Mutating a nanobody against a DUF2470 domain-containing protein

The starting design was a 123-residue nanobody (VHH), and its target was a DUF2470 domain-containing protein from a Gammaproteobacteria bacterium. All structures and binding outcomes here were computed, and none was measured.

Target sequence: MKKLSEDDKDGIIEHMNSDHPDAVLLYLRHYAKLPLSESGVIVDVEENEIKVKATIRNKNSGELKNAMVVIPLIRRVETIKEAEHVMVEMFLAAKKALEV

Starting design: QVQLVESGGGLVQAGGSLRLSCAASESLGILDYAGWFRQAPGPEREFVATIKVKDGSTYYRNSVKGRFTISRDNAKNTVYLQMNNMKPEDTAVYYCAAVFGPRERLREGDGYWGQGTQVTVSS

Co-folded model of the target and the binder:
Amino acid sequence: MKKLSEDDKDGIIEHMNSDHPDAVLLYLRHYAKLPLSESGVIVDVEENEIKVKATIRNKNSGELKNAMVVIPLIRRVETIKEAEHVMVEMFLAAKKALEV
Amino acid sequence: QVQLVESGGGLVQAGGSLRLSCAASESLGILDYAGWFRQAPGPEREFVATIKVKDGSTYYRNSVKGRFTISRDNAKNTVYLQMNNMKPEDTAVYYCAAVFGPRERLREGDGYWGQGTQVTVSS
């Protein structure tokens, strides 16, 4: 059974943070139900979930705070190709759900 | 979920021109690379051209440089291949492909692929 190597995880993290910060934000807003998220950085990728360092605006004070957020993937991934497919699937679904 | 449909193939005389289109069912703007590959009788699909969706950077197989131009139309969600000064060796089934991830995934046969369109160049 294949699993993500550390190089695969690093590649996914770099790709998403560098090229798709918009996707990461939508994952926070849609899947983590954090509509006041302003940005996020993926810090870890596992076969069933990602961990995101999120910057979230407090509704009352307007102050920005950091939080570590775990976002489950919609299905388990064991290869970089599967991870890429799941990430784009989640991106499209979040865009549609949030009407953006 | 992403579906790609090629059109514009057909028969053309040597020296002629043809324009292929590839319509995507979803926004191409969320993908990283799009491109064209071709398969003549023989064992392997050949790389023809790719475009980085975000910035428009292009790569071409050496044998088509100066003759073929890849482009995209963001409003129409479409990728094009303009083929000029065509030669009999360009005869092939042409496939549109796109990927979320690095460009190398396309050469590995990954990503989303169309069903292909036949291009035939007569002498």

Numbering runs sequentially along each chain and follows no antibody scheme. The nanobody sat on a mostly helical surface. In CDR3, Phe100 lay against target His15, Met16, His20, Glu84, Met87 and Val88, while Arg105 formed a salt bridge with target Glu84. In CDR1, Glu26 rested on target Leu92, and Ile30 on target Phe91, Leu92 and Lys95. Binder Asp32 hydrogen-bonded to target His15 and His20, close to the like charge of target Asp19. Each step was made on, and compared with, the best design so far, called the incumbent.

Step 1 applied L31G, and binding was predicted to weaken greatly. Leu31 in CDR1 had only grazed target Val88, yet the variant could not be placed reliably on the target. So slight a contact does not explain the loss; glycine may have loosened the loop between binder Ile30 and Asp32.

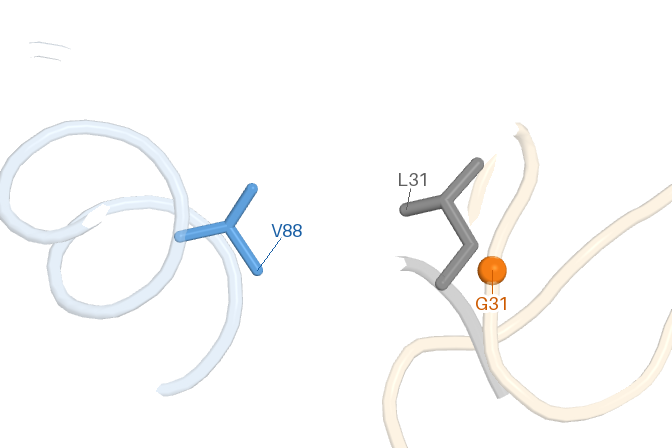
L31G beside target Val88, with the old side chain in gray, the new one in orange and target residues in blue. Dashes in these pictures mark polar contacts in a single prediction; the text goes by what most predictions agree on, which may be fewer bonds.

In step 2, with F100Y and Y112S present, predicted binding appeared much diminished. The pair added a hydroxyl to the ring lying against target Met16, Met87 and Val88, and removed a CDR3 ring that had brushed Val88. No dependable bound structure emerged, and this step alone could not divide the blame.

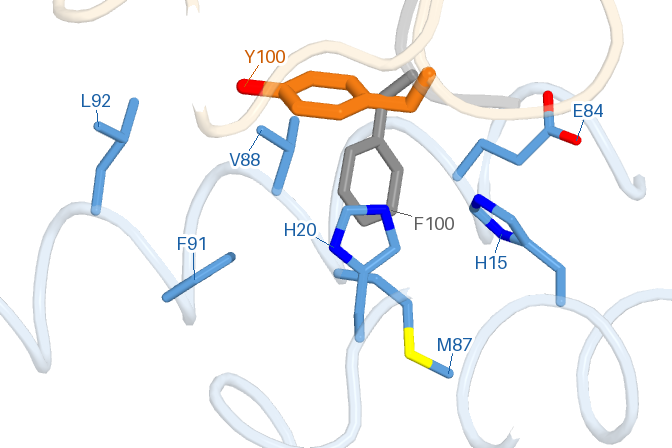
F100Y, with the variant laid onto the earlier design's pose, among target His15, His20, Glu84, Met87 and Val88.

With G101S in step 3, computed binding went down sharply. Gly101 in CDR3 had made only glancing contact with target His15 and Glu84, and the variant's position was uncertain. Serine is small, so the site may have had very little room, or may have needed a backbone shape that glycine adopts most easily.

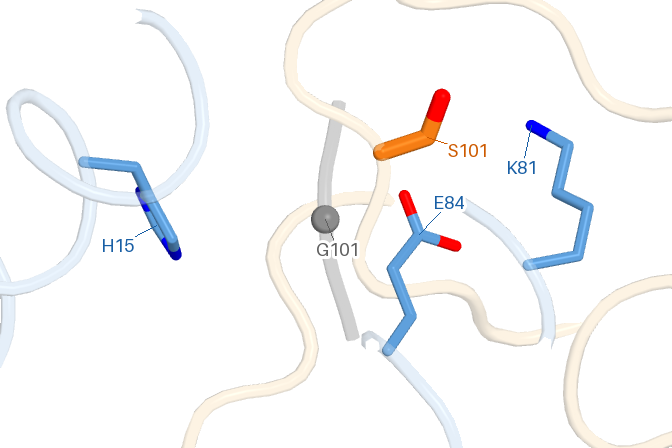
G101S with target His15, Lys81 and Glu84.

For step 4, modeling suggested that upon G101Y and R105L the binder lost much of its affinity. The complex could not be modelled with confidence. Leucine cannot keep the salt bridge from Arg105 to target Glu84, and tyrosine put a large ring where even serine had fared badly. Either could have been responsible.

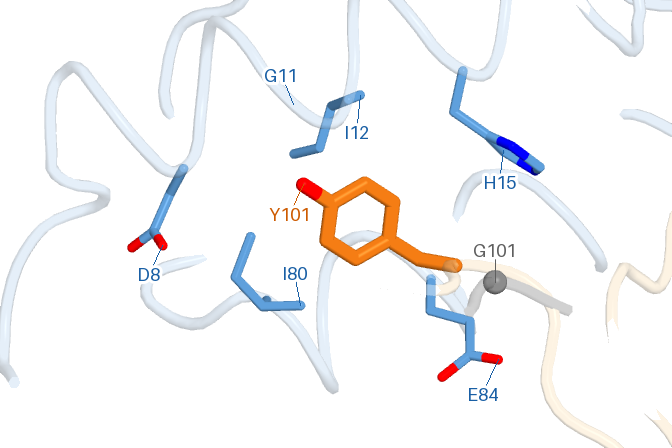
G101Y with target Asp8, Gly11, Ile12, His15, Ile80 and Glu84.

When P102F and E108D were applied in step 5, binding was expected to weaken greatly. Pro102 had lightly touched target Glu84, and Glu108 target Lys81. Those marginal contacts offered little explanation, and the variant had no trustworthy placement. Losing proline's backbone constraint might have altered the shape of CDR3, but neither mutation was tested alone.

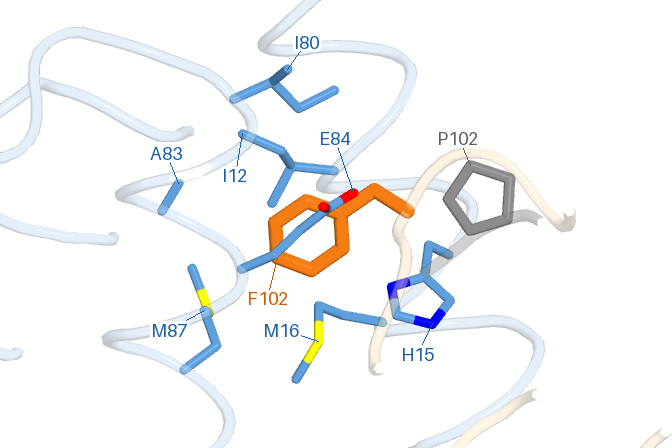
P102F, with the variant laid onto the earlier design's pose, near target Ile12, His15, Met16, Ile80 and Glu84.

In the presence of F100V, in step 6, modelled binding appeared severely diminished. Phe100 had spanned a patch of target histidines, methionines and Val88, whereas the valine variant found no convincing fit. Valine is hydrophobic but short and branched, which suggested that this patch needed the reach and flat face of a ring.

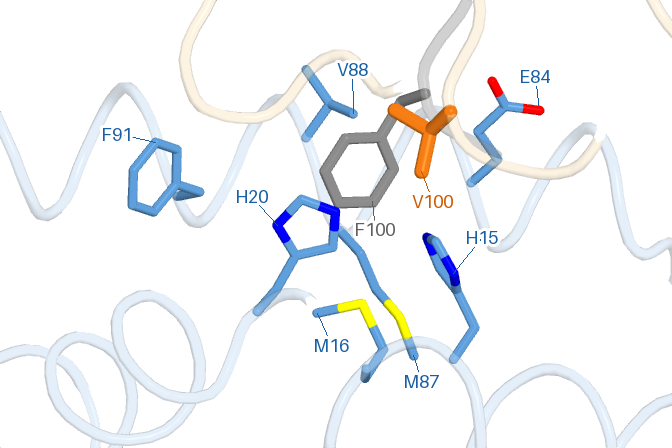
F100V among target His15, Met16, His20, Met87 and Val88.

Step 7 combined D32Q and G101Q, and predicted binding fell steeply. The new contacts could not be established. Glutamine is longer than aspartate and uncharged, so it may have upset the hydrogen bonds from Asp32 to target His15 and His20. The loss of binder Gly101 could equally have accounted for the result.

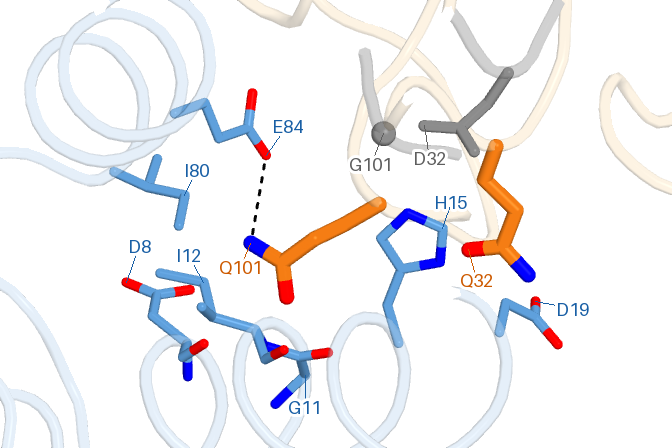
D32Q and G101Q with target Ile12, His15, Asp19, Ile80 and Glu84.

Modeling of step 8 suggested that, upon F100M and D110W, the binder lost affinity. Methionine kept a hydrophobic side chain at position 100 but gave up the rigid ring, while tryptophan replaced an aspartate that had just reached target Lys81. The variant's placement was unreliable. The drop was smaller than with F100V, though the two mutations' shares could not be separated.

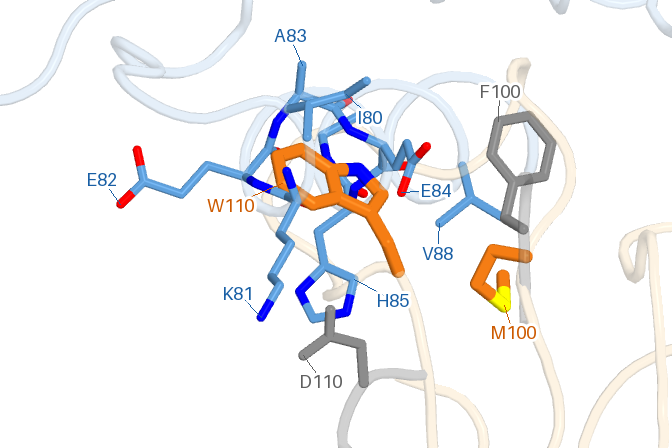
F100M and D110W, with the variant laid onto the earlier design's pose, along target Lys81, Glu84, His85 and Val88.

When I30W was applied in step 9, binding was predicted to weaken. Ile30 had nestled against target Phe91, Leu92 and Lys95, and no clear binding arrangement was found with tryptophan. Its broad ring system may have been too bulky to settle where the compact isoleucine had fitted.

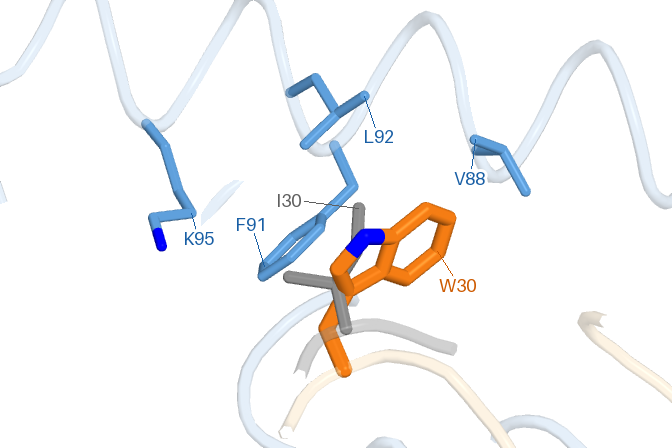
I30W with target Val88, Phe91, Leu92 and Lys95.

With F100Y alone in step 10, computed binding appeared greatly diminished. The nanobody could not be positioned with any certainty, so this mutation was enough for a large loss without the Y112S of step 2. Tyrosine adds only a hydroxyl, which probably lacked room or a hydrogen-bond partner near target Met16 and Met87.

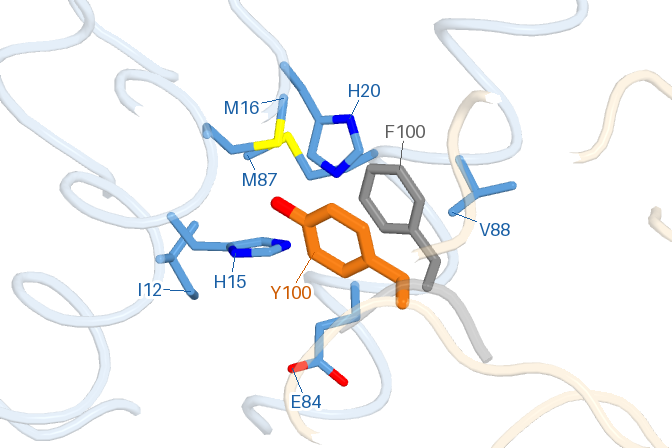
F100Y among target Ile12, His15, Met16, His20 and Met87.

What happened with F100T in step 11 was that predicted binding went far down. No reliable contacts replaced the broad packing of Phe100. Threonine has roughly valine's shape and carries a hydroxyl, so it was probably both too short and too polar for this patch of the target.

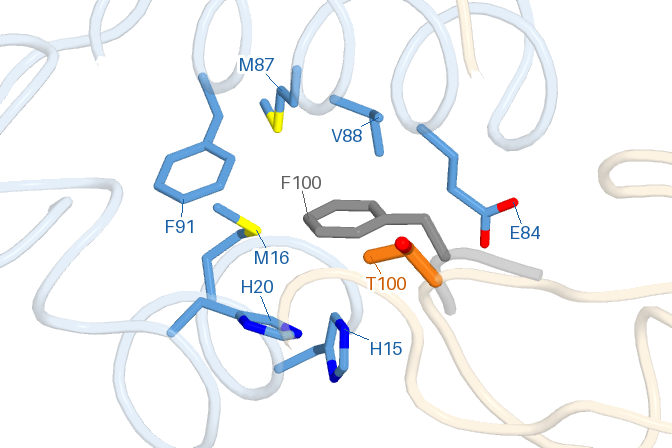
F100T among target His15, Met16, His20, Met87 and Val88.

In step 12, modeling suggested that upon I30P the binder lost a great deal of affinity. The packing on target Phe91 and Leu92 gave way to an ill-defined complex. Proline reaches less far than isoleucine and restricts the backbone, so a distorted CDR1 might explain why it fared worse than tryptophan.

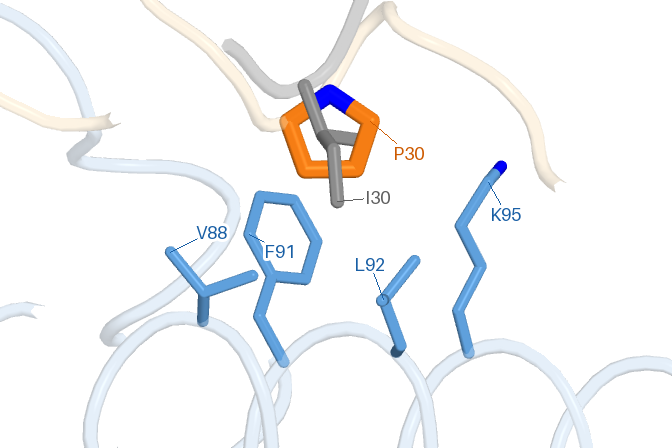
I30P with target Val88, Phe91, Leu92 and Lys95.

Step 13 applied D32N and P102Y, and binding was expected to weaken sharply. The bound arrangement was left in doubt. Asparagine keeps aspartate's size but is neutral and swaps an acceptor oxygen for a donor group, which may have suited target His15 and His20 less well. Replacing binder Pro102, as in step 5, was another possible cause.

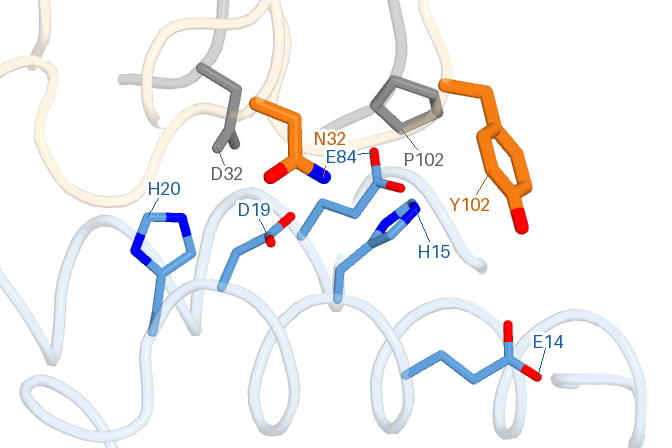
D32N and P102Y with target Glu14, His15, Asp19, His20 and Glu84.

In the presence of G101H, in step 14, predicted binding appeared heavily reduced. Glycine had sat at the edge of target His15 and Glu84, and the histidine variant could not be seated reliably. Small and large replacements had now each been costly alone, supporting the inference that this part of CDR3 needed glycine's small size or backbone freedom.

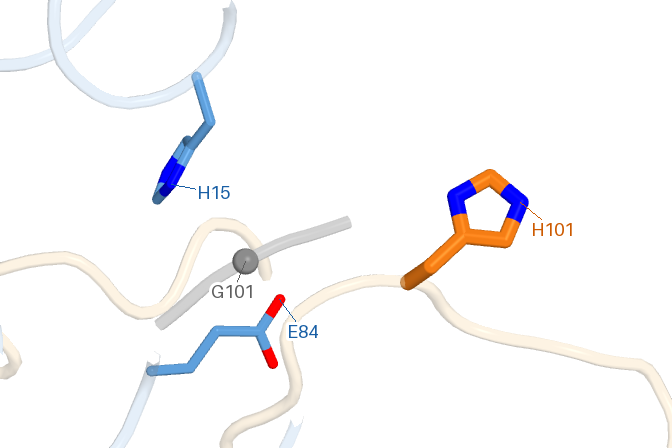
G101H, with the variant laid onto the earlier design's pose, beside target His15 and Glu84.

With D32L in step 15, modelled binding dropped steeply. No credible complex resulted. Leucine removed the negative charge near target Asp19, but its side chain cannot hydrogen-bond to target His15 or His20. Those bonds seemed to be worth more than any relief from repulsion. The starting design was still the incumbent.

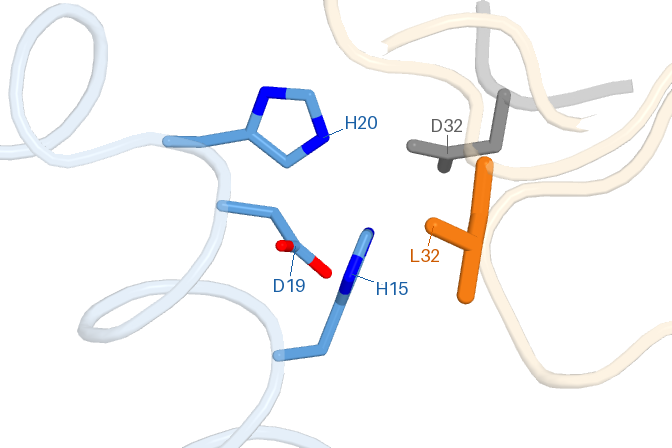
D32L with target His15, Asp19 and His20.

For step 16, modeling suggested that upon G29S the binder gained affinity. Gly29 in CDR1 had made no consistent contact with the target, and serine only brushed target His20. That hardly explained the gain; serine may have steadied the loop by narrowing its range of backbone shapes. G29S was carried forward in the new incumbent.

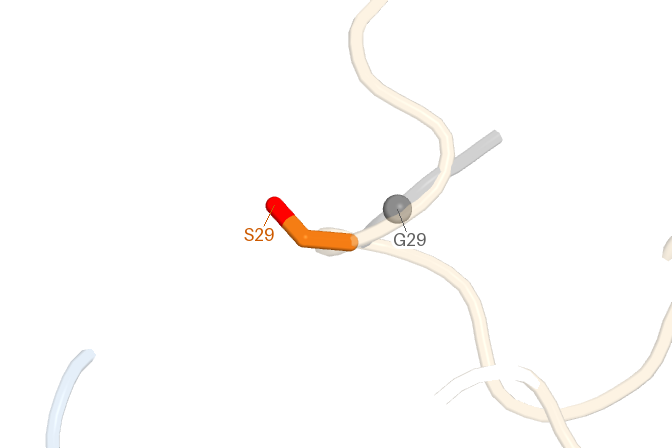
G29S, with no target residue close enough to be drawn.

When E104S and D110W were applied in step 17, binding was predicted to strengthen greatly. Neither glutamate nor serine at position 104 made lasting contact with the target. In the incumbent carrying G29S, Asp110 had leaned on and hydrogen-bonded to target His85, but had also sat near the like charge of target Glu84. Trp110 merely skimmed target Lys81.

Elsewhere, the backbone of binder Gly101 gained a hydrogen bond to target His15, Pro102 settled against that same histidine, and Arg105 came to rest on target Ile80 instead of Lys81. Binder Ile30 lost its contact with target Lys95, and binder Lys54 its hydrogen bond to the backbone of target Ser18. Removing two negative charges may have let CDR3 fit better near target Glu84, though neither mutation could be credited alone. Both were kept in the new incumbent.

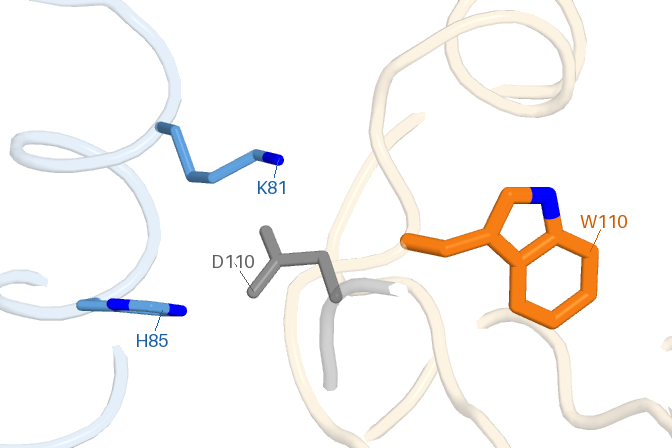
D110W with target Lys81 and His85.

In step 18, with I30F and W110D present, predicted binding appeared greatly diminished. Ile30 had lain against target Phe91 and Leu92; phenylalanine kept Phe91, left Leu92 and reached target His20, Ala23 and Val88. The restored Asp110 pressed against target Lys81 and formed a salt bridge with it, where tryptophan had made only faint contact.

However, target His15 lost its packing with binder Asp32 and Pro102, along with its hydrogen bond to the Gly101 backbone. The fit around His15 may have mattered more than the added contacts, though either mutation could have disturbed it. Neither was kept.

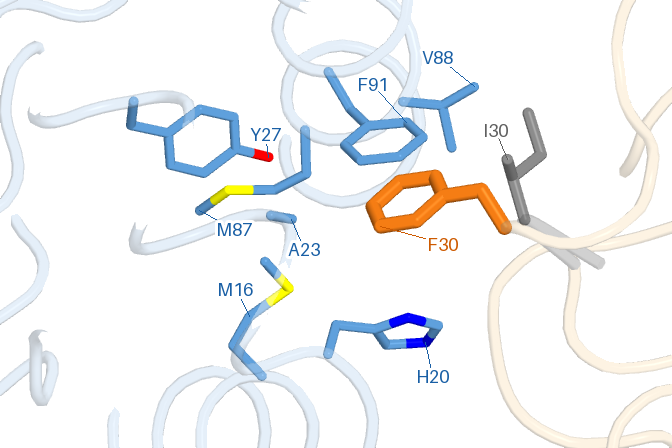
I30F among target His20, Ala23, Val88 and Phe91.

The best design overall carried G29S, E104S and D110W. It was predicted to bind far better than the starting design, and its interface was modelled with confidence.

Final design: QVQLVESGGGLVQAGGSLRLSCAASESLSILDYAGWFRQAPGPEREFVATIKVKDGSTYYRNSVKGRFTISRDNAKNTVYLQMNNMKPEDTAVYYCAAVFGPRSRLREGWGYWGQGTQVTVSS

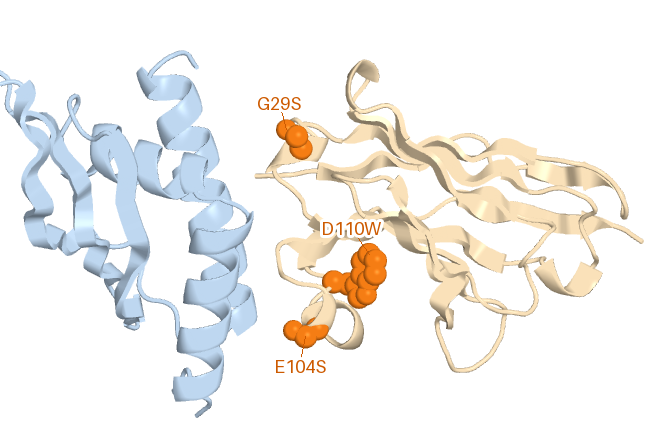
The whole final complex, with the target in pale blue, the binder in pale orange and the side chains that differ from the start as orange spheres.

For this target, the predictions favored a binder built around phenylalanine at position 100, lying against target His15, Met16, His20, Glu84, Met87 and Val88. Around target His15 they favored aspartate at 32, which also hydrogen-bonded to His20, and glycine at 101, which bonded through its backbone. Isoleucine at 30 supplied a medium-sized hydrophobic side chain for target Phe91 and Leu92. Binder Pro102 against His15 and Arg105 paired with Glu84 also looked worth keeping, although they were changed only alongside other mutations.

At the edges of the final interface, binder Glu26 rested on target Leu92, and Tyr112 on target His85 and Val88. Binder Gln1 hydrogen-bonded to target Glu89, and the Gly111 backbone to target His85. The individual worth of these contacts was not tested.

The predicted gains came from positions that ended with little direct contact: serine at 29, and the uncharged pair of serine at 104 and tryptophan at 110 in place of acidic residues. The predictions disfavored a shorter or hydroxyl-bearing side chain at 100, every side chain tried at 101, leucine at 32, glycine at 31, and tryptophan or proline at 30. They also argued against adding contacts elsewhere at the expense of the fit around target His15.